# Designing a minibinder against a SiaC family protein

How can a small helical protein cover a surface that mixes acidic side chains, aromatic rings and loop backbone? Carboxylates need water or polar partners, rings offer room for nonpolar packing, and backbone groups form hydrogen bonds only at suitable distances and angles. All of these meet at one site on the target, a SiaC family regulatory phosphoprotein domain-containing protein from Betaproteobacteria.

Target sequence: MQPIRAPRTDLTPEVIFSPAQGSLSIEGECYPENPNAFFGPIFTTLTSQLDAIKPPAFEVRIRLNYINSASTKAFRQLFSMMDALAAGGCRVSITWEHEEDDDAIQDLGTDLADGLHNIDFHPSPFTAA

Starting binder, 87 residues: DLRAIRRLMQRLGQNDDKEYQREQLQRFYNYREKIFDTDDEEVKKAIKKLEKAIEKALNGDFSNKSLAELMRLFKAVFRALKREERQ

In silico complex, binder last:
Amino acid sequence: MQPIRAPRTDLTPEVIFSPAQGSLSIEGECYPENPNAFFGPIFTTLTSQLDAIKPPAFEVRIRLNYINSASTKAFRQLFSMMDALAAGGCRVSITWEHEEDDDAIQDLGTDLADGLHNIDFHPSPFTAA
Amino acid sequence: DLRAIRRLMQRLGQNDDKEYQREQLQRFYNYREKIFDTDDEEVKKAIKKLEKAIEKALNGDFSNKSLAELMRLFKAVFRALKREERQ
């Protein structure tokens, strides 16, 4: 099994893939200069590991404070990958955490999930301190 | 108005063109006094920090790093004004 632990930076989120626990978390700021350079290796490992393991369940937690337009394509790819995994028999849940007043992040999550019928999508609002 | 701050943050996040982002930030800065209306000293301090960061970004190289810093400061001001409004 190949886990992922990408540290959070000013421009890129923390990414933790835990194949033994069947989980993926992405948290922080998403303003990479090159989204493909950041997400490409992550998605390659994620795809390879999930194809090999074929887990019965997989939990995704996402909390983005900020995201640039170029990075939304990466998240659309991620949601599509998760829906395909779910179509193959895995119980996939995506928890989309957003500030309750952040309409842009809330709407992004809803838009990403739109038209995907196999995942279990959970918007999860929170109040920032 | 809290909506003006949230709307600017959305515009800056939804369009990655630096010329567009700079233009939106400049327009917001020009009319900031109508938007930043508070007597609370802690909120004024947060606003001053944000205003300095905006000035620096407009006068220098406008990058994703400077934009990320601005977004953090905008959110801090938004939260401070929202707490004041709830009281």
């Amino acid at each position: 099994m190949q886990p992922i632990r990408a540290p959070r930076t000013d421009l890129t989120p923390e990414v933790i893939f835990s194949p033994a626990q069947g989980s993926l978390s992405i948290e922080g700021e998403c303003y990479p200069e090159n989204p493909n350079a950041f997400f490409g290796p992550i998605f390659t490992t994620l795809t390879s590991q999930l194809d090999a393991i074929k887990p019965p369940a997989f939990e995704v937690r996402i909390r983005l404070n900020y995201i640039n337009s170029a990075s939304t394509k990466a998240f659309r790819q991620l949601f599509s990958m998760m829906d395909a995994l779910a179509a193959g028999g895995c119980r996939v849940s995506i928890t989309w955490e957003h500030e309750e007043d952040d309409d842009a992040i809330q709407d992004l999550g809803t838009d990403l999930a739109d038209g995907l019928h196999n995942i279990d999508f959970h918007p999860s609002p929170f109040t920032a301190a | 108005d809290l909506r003006a701050i949230r709307r600017l943050m959305q515009r800056l996040g939804q369009n990655d063109d630096k010329e567009y982002q700079r233009e939106q930030l400049q327009r917001f800065y020009n009319y900031r006094e109508k938007i930043f209306d508070t007597d609370d000293e802690e909120v004024k301090k947060a606003i001053k920090k944000l205003e300095k960061a905006i000035e620096k970004a407009l006068n220098g190289d406008f990058s994703n790093k400077s934009l990320a810093e601005l977004m953090r400061l905008f959110k801090a001001v938004f939260r401070a004004l929202k707490r004041e409004e709830r009281q």

Every structure and outcome here comes from computer prediction, with no assay behind it.

The starting binder meets the target through helix 1, the following loop and helix 4. Each variant makes replacements in the best binder so far, called the incumbent, and is compared with it. Only beneficial variants are carried forward.

## L to A at position 67 and R to S at position 72

Q: What happens when both of these helix 4 side chains are shortened?

A: The pair is predicted to be deleterious. In the incumbent, L67 rests against target Y31, while R72 touches target Y66 and hydrogen-bonds to it through the binder's backbone. The variant cannot be placed reliably. Reduced cover for the tyrosines is a plausible cause, but neither replacement can be blamed alone.

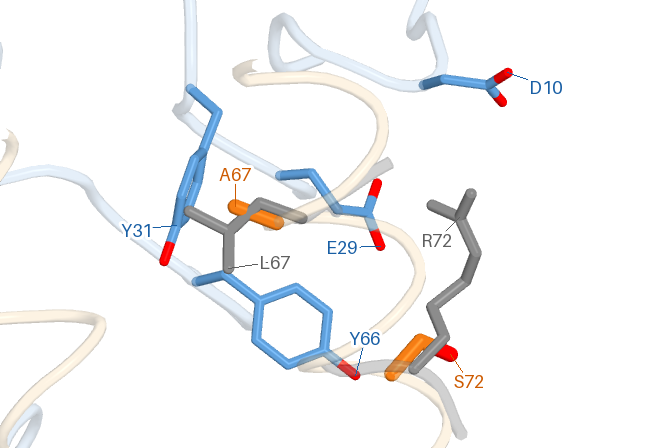
L to A at position 67 and R to S at position 72, with old side chains gray, new ones orange, and target D10, E29, Y31 and Y66 blue. Each close-up shows one of several predicted models, with close polar atoms joined by dashes; a bond that most other predictions lack is treated as absent in the text.

## F to L at position 74

Q: Does exchanging this helix 4 ring for an aliphatic side chain matter?

A: The replacement is predicted to be neutral. Neither residue keeps a consistent contact with the target, so the interface seems to have no need of this ring.

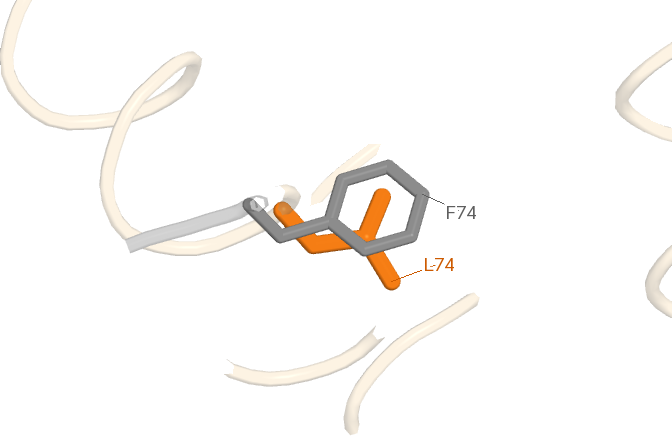
F to L at position 74, with no target residue near enough to draw.

## N to R at position 64

Q: How does a long, positive side chain fare at this helix 4 position?

A: It is predicted to be deleterious. Binder N64 hydrogen-bonds to the backbone of target Y31 and lies against target E33. Arginine could in principle pair with that glutamate, yet no dependable arrangement emerges. A short amide may fit this loop more closely.

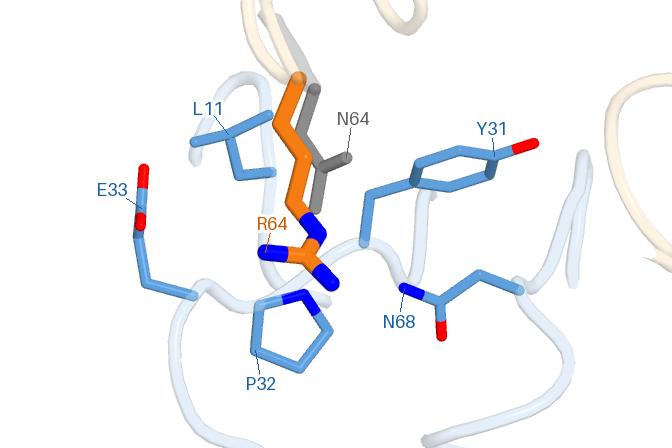
N to R at position 64, beside target Y31, P32 and E33.

## R to H at position 79

Q: What follows when an imidazole ring replaces arginine in helix 4?

A: The change is predicted to be beneficial, and H79 enters the incumbent. Arginine forms a salt bridge with target E99 and contacts target A128. Histidine keeps the A128 contact and meets E99 with a hydrogen bond. Its compact, less flexible side chain may suit the spacing, so a salt bridge is not automatically the better contact.

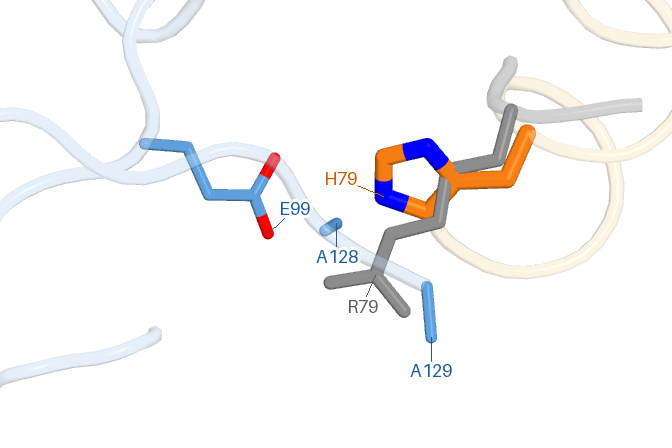
R to H at position 79, near target E99, A128 and A129.

## N to P at position 64

Q: What does proline do in place of this asparagine?

A: The predicted effect is strongly deleterious. In the current incumbent, N64 hydrogen-bonds to the backbone of target P32 and touches target E33. With proline, the binder's placement is uncertain. Proline has no hydrogen-bond donor and may also distort helix 4.

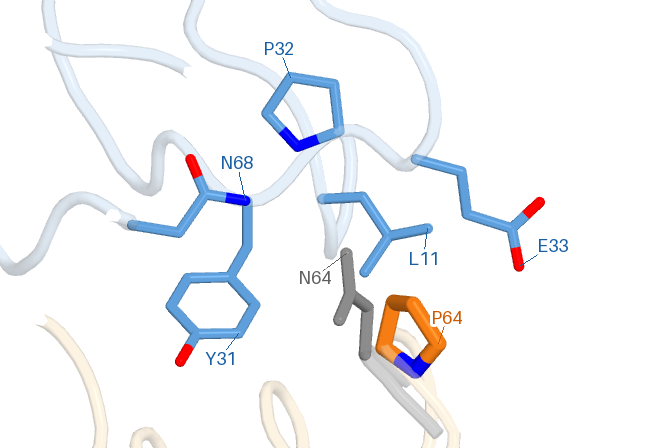
P replacing N at position 64, with target Y31, P32 and E33.

## R to K at position 6

Q: Does the form of this positive charge in helix 1 matter?

A: The swap is predicted to be neutral. Binder R6 forms salt bridges with target E99 and D102, whereas lysine pairs with target D103 and hydrogen-bonds to the backbone of target D101. The acidic patch appears to offer alternative partners of similar value.

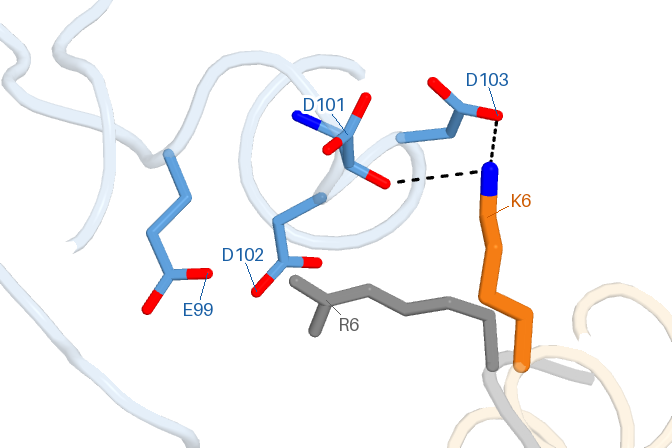
R to K at position 6, alongside target E99, D101, D102 and D103.

## L to M at position 12

Q: How does an unbranched, more flexible side chain fare here in helix 1?

A: The prediction is neutral. Binder L12 only grazes target Y31, and methionine has no lasting contact. Elsewhere, binder R83 gains a hydrogen bond to the backbone of target A129 while binder N64 loses its bond to target P32, shifts that may offset each other.

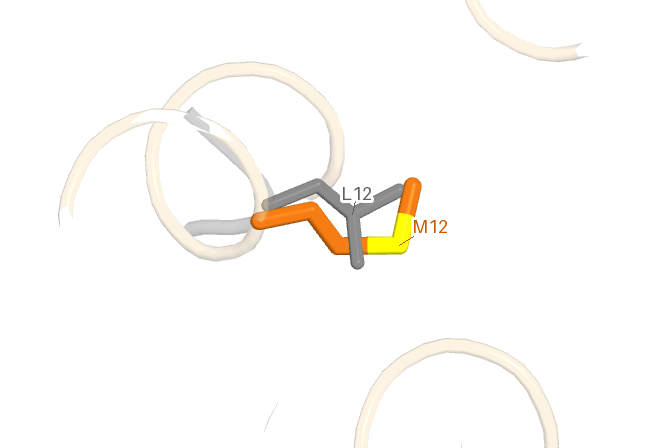
L to M at position 12, with no target residue within drawing range.

## H to Q at position 79

Q: What is the effect of an amide in place of the imidazole?

A: Glutamine is predicted to be deleterious. Binder H79 hydrogen-bonds to target E99 and sits against target A128, while the variant yields no trustworthy complex. Glutamine can also donate hydrogen bonds, so the shape of the ring probably contributes.

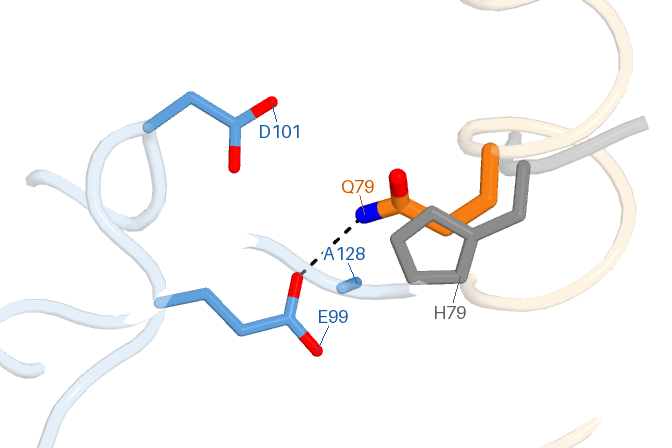
H to Q at position 79, near target E99, D101 and A128.

## M to K at position 71

Q: What happens when this helix 4 side chain keeps a similar length but gains a charge?

A: This variant is predicted to be strongly deleterious. The incumbent's M71 lies against target Y31 and Y66, and lysine leaves the docking unresolved. The likely cost is stripping water from a charged amine where a nonpolar side chain meets the rings.

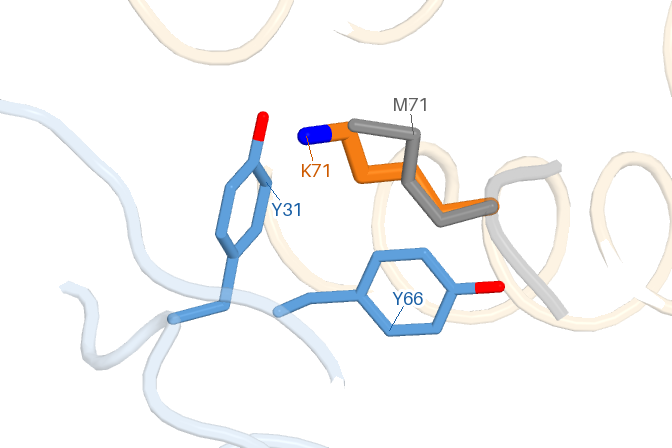
M to K at position 71, with target Y31 and Y66.

## D to Y at position 16

Q: How does the loop after helix 1 respond to an aromatic residue?

A: A deleterious effect is predicted. Binder D16 nestles against target N68 and S69 and hydrogen-bonds to the backbone of target S69 and A70. The variant's contacts cannot be assigned. A small carboxylate suits backbone NH groups, and bulky tyrosine probably cannot reproduce that geometry.

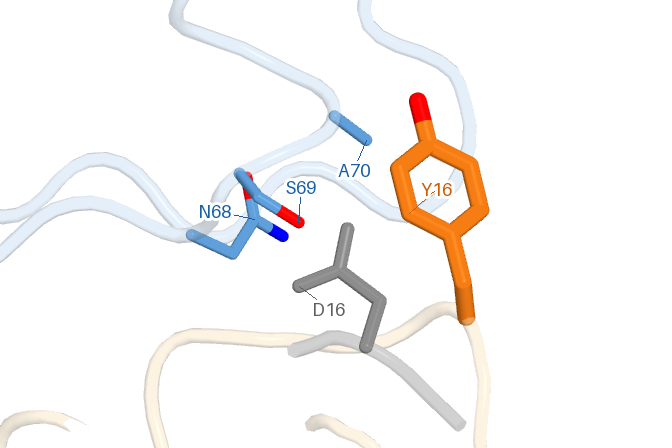
D to Y at position 16, beside target N68, S69 and A70.

## L to F at position 67

Q: What comes of replacing this leucine with a ring?

A: Phenylalanine is predicted to be deleterious. Binder L67 contacts target Y31, but the variant has no well-defined position on the target. Although aromatic rings can stack, the space here may be too tight for a larger, rigid group.

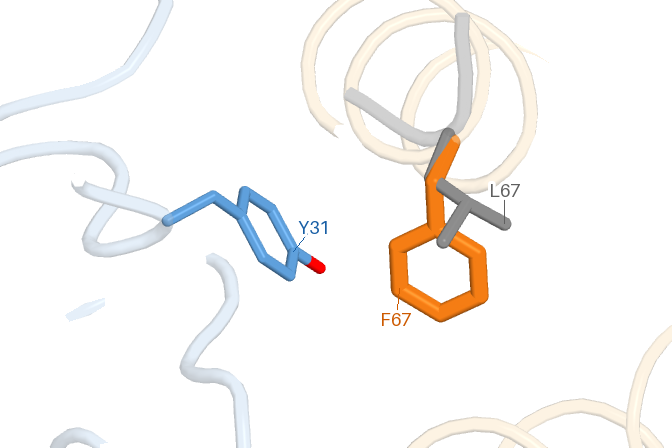
L to F at position 67, next to target Y31.

## L to F at position 12 and M to S at position 71

Q: How does a larger residue in helix 1 combine with a smaller one in helix 4?

A: Together they are predicted to be deleterious. Binder L12 brushes target Y31, and binder M71 covers target Y31 and Y66. No reliable complex is found for the pair. Lost methionine packing would agree with the lysine result, but neither replacement is tested alone.

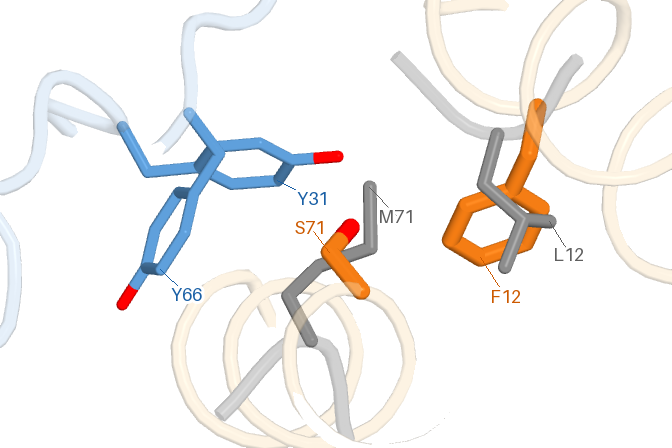
L to F at position 12 and M to S at position 71, with target Y31 and Y66.

## N to Q at position 64

Q: Does it matter if the amide reaches one methylene farther?

A: The extension is predicted to be deleterious. Binder N64 bonds to the backbone of target P32 and touches target E33, whereas glutamine leaves the binding geometry in doubt. Since the functional group is unchanged, reach appears to matter.

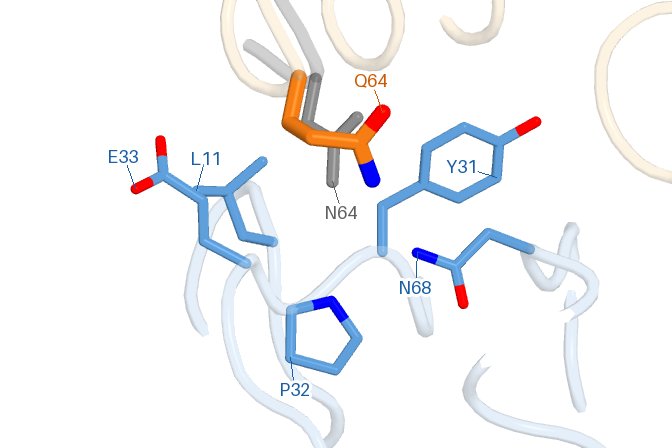
N to Q at position 64, near target Y31, P32 and E33.

## N to L at position 64

Q: What about a nonpolar side chain of roughly asparagine's size?

A: Leucine is predicted to be deleterious, with no clear placement of the binder. Its side chain cannot make asparagine's hydrogen bond to the backbone of target P32. Taken with arginine, proline and glutamine, this suggests a need for both short reach and a polar tip.

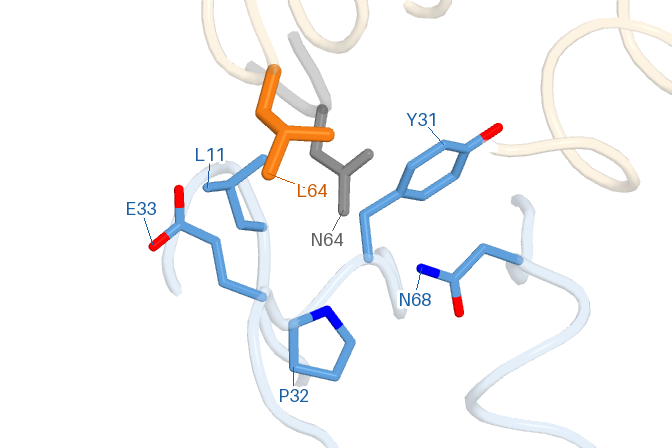
N to L at position 64, alongside target Y31, P32 and E33.

## Q to R at position 10

Q: What follows when a neutral amide in helix 1 gives way to a positive group?

A: The replacement is predicted to be strongly beneficial, and R10 is carried forward. Glutamine simply rests on target A104. Arginine keeps that contact, adds a salt bridge to target D107 and hydrogen-bonds to the backbone of target D103. Elsewhere, the backbone of binder Q14 bonds to target S69, and binder A68 meets target Y31. Reaching a further carboxylate plausibly anchors helix 1 and helps settle the wider interface.

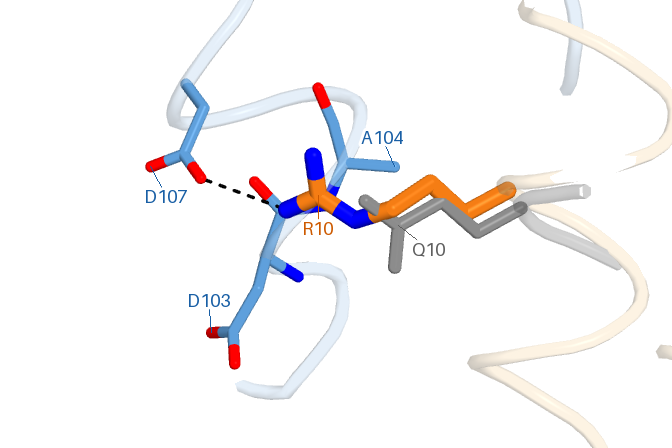
Q to R at position 10, with target D103, A104 and D107.

## R to K at position 6 and G to M at position 13

Q: How does lysine fare alongside a new nonpolar side chain in helix 1?

A: This combination is predicted to be neutral. Binder K6 trades arginine's salt bridges with target E99, D101 and D102 for a bridge to D103 and a bond to the D101 backbone. Binder M13 retains glycine's backbone hydrogen bond with target S69 and adds packing against target I67 and A104.

Binder K75 and K82 also gain contacts, but binder Q14 and N64 lose their hydrogen bonds to target S69 and P32, respectively. The gains and losses may cancel.

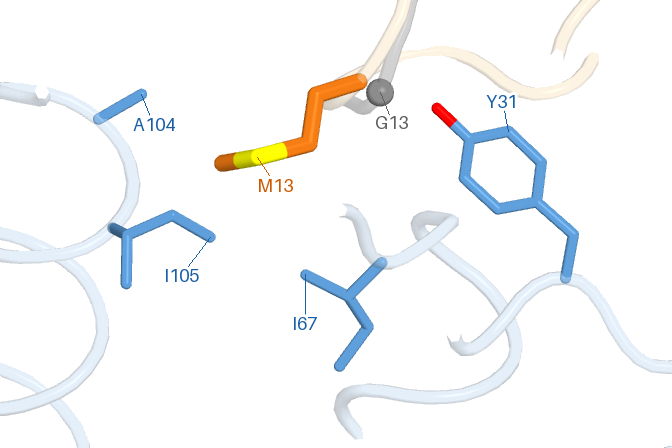
G to M at position 13, among target Y31, I67, A104 and I105.

## K to P at position 18 and A to V at position 68

Q: What results from proline in helix 2 together with valine in helix 4?

A: The pair is predicted to be beneficial, and both join the incumbent. Binder A68 touches target Y31, while valine reaches target L11 as well. Binder M9 now meets target Y66, and binder R83 bonds to the backbone of target A129. Position 18 makes no persistent target contact before or after. Fuller nonpolar packing by valine is a reasonable explanation, though proline could contribute by shaping the binder.

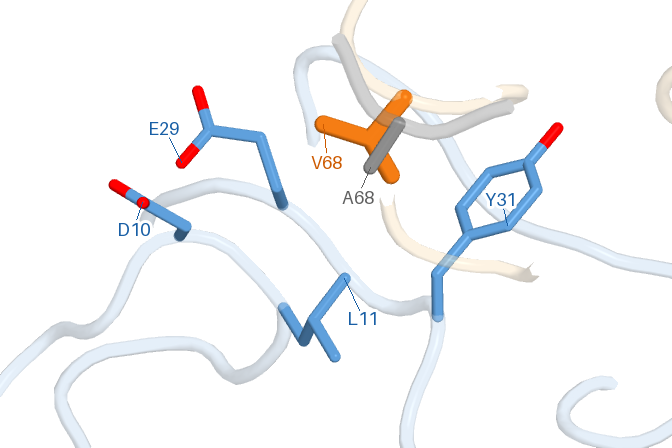
A to V at position 68, near target D10, L11, E29 and Y31.

## L to A at position 67

Q: What does shortening this leucine do on its own?

A: Here it is predicted to be neutral, so L67 stays. Alanine still contacts target Y31, although binder N64 loses its packing on that ring and binder R83 its bond to target A129. This hints that the earlier paired loss involves serine at binder position 72, but the incumbent has since changed, including at neighbouring position 68.

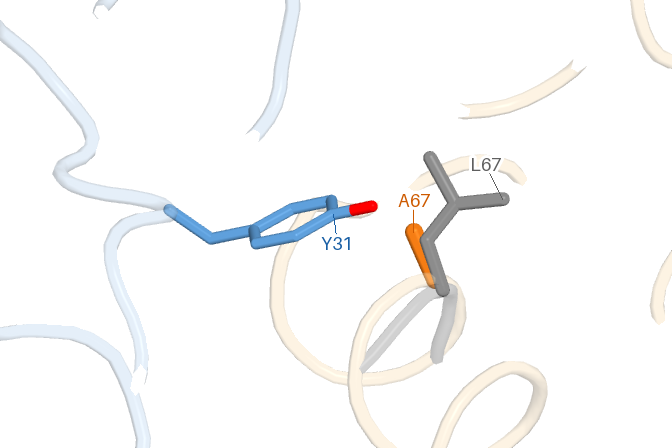
L to A at position 67, beside target Y31.

## R to Y at position 72

Q: How does an aromatic ring fare in place of this helix 4 arginine?

A: Tyrosine is predicted to be deleterious. Both residues make only glancing contact with target Y66. Binder R83 loses its bond to target A129, but that also happens in the preceding neutral variant, so the contacts do not explain the result.

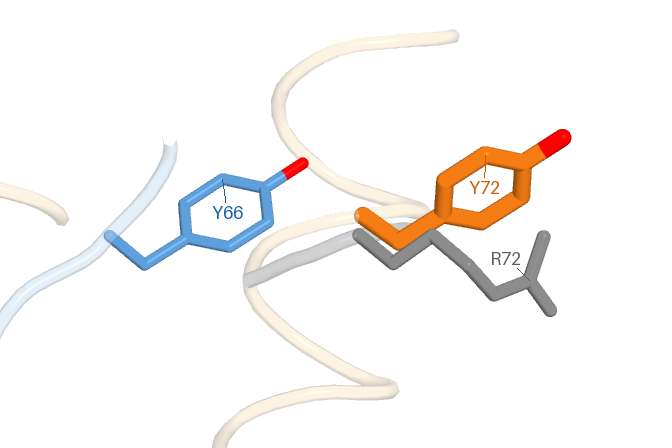
R to Y at position 72, next to target Y66.

## The resulting binder

The best design overall carries Q to R at position 10, K to P at position 18, A to V at position 68 and R to H at position 79. It is predicted to be far better than the start, and its interface is modelled with confidence.

Final sequence: DLRAIRRLMRRLGQNDDPEYQREQLQRFYNYREKIFDTDDEEVKKAIKKLEKAIEKALNGDFSNKSLVELMRLFKAVFHALKREERQ

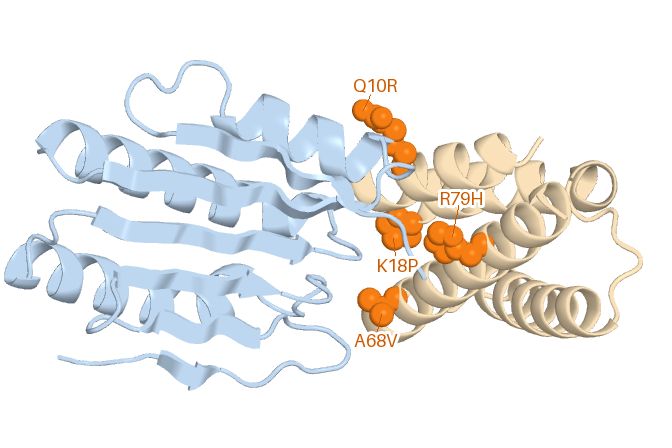
The whole final complex, with the target pale blue, the binder pale orange and side chains that differ from the start as orange spheres.

## What this target wants from a binder

Along the target's acidic stretch, the predictions favor positive or hydrogen-bonding partners. Binder R10, which pairs with target D107, gives the largest gain, and binder H79 is preferred to arginine or glutamine beside target E99. Binder R6, K75 and K82 supply further salt bridges, with lysine serving about equally well at position 6.

Around target L11, Y31 and Y66, they favor moderately sized nonpolar side chains: binder M9, M71, leucine or alanine at 67, and V68, whose benefit is seen only together with P18.

Against the target's backbone, they favor short polar residues: binder N64 at target Y31 and P32, and binder D16 at target S69 and A70. Binder position 13 bonds to target S69 through its own backbone.

The predictions argue against lengthening or removing the amide at binder position 64, especially with proline, against lysine at 71, and against tyrosine at 16 or 72 and phenylalanine at 67.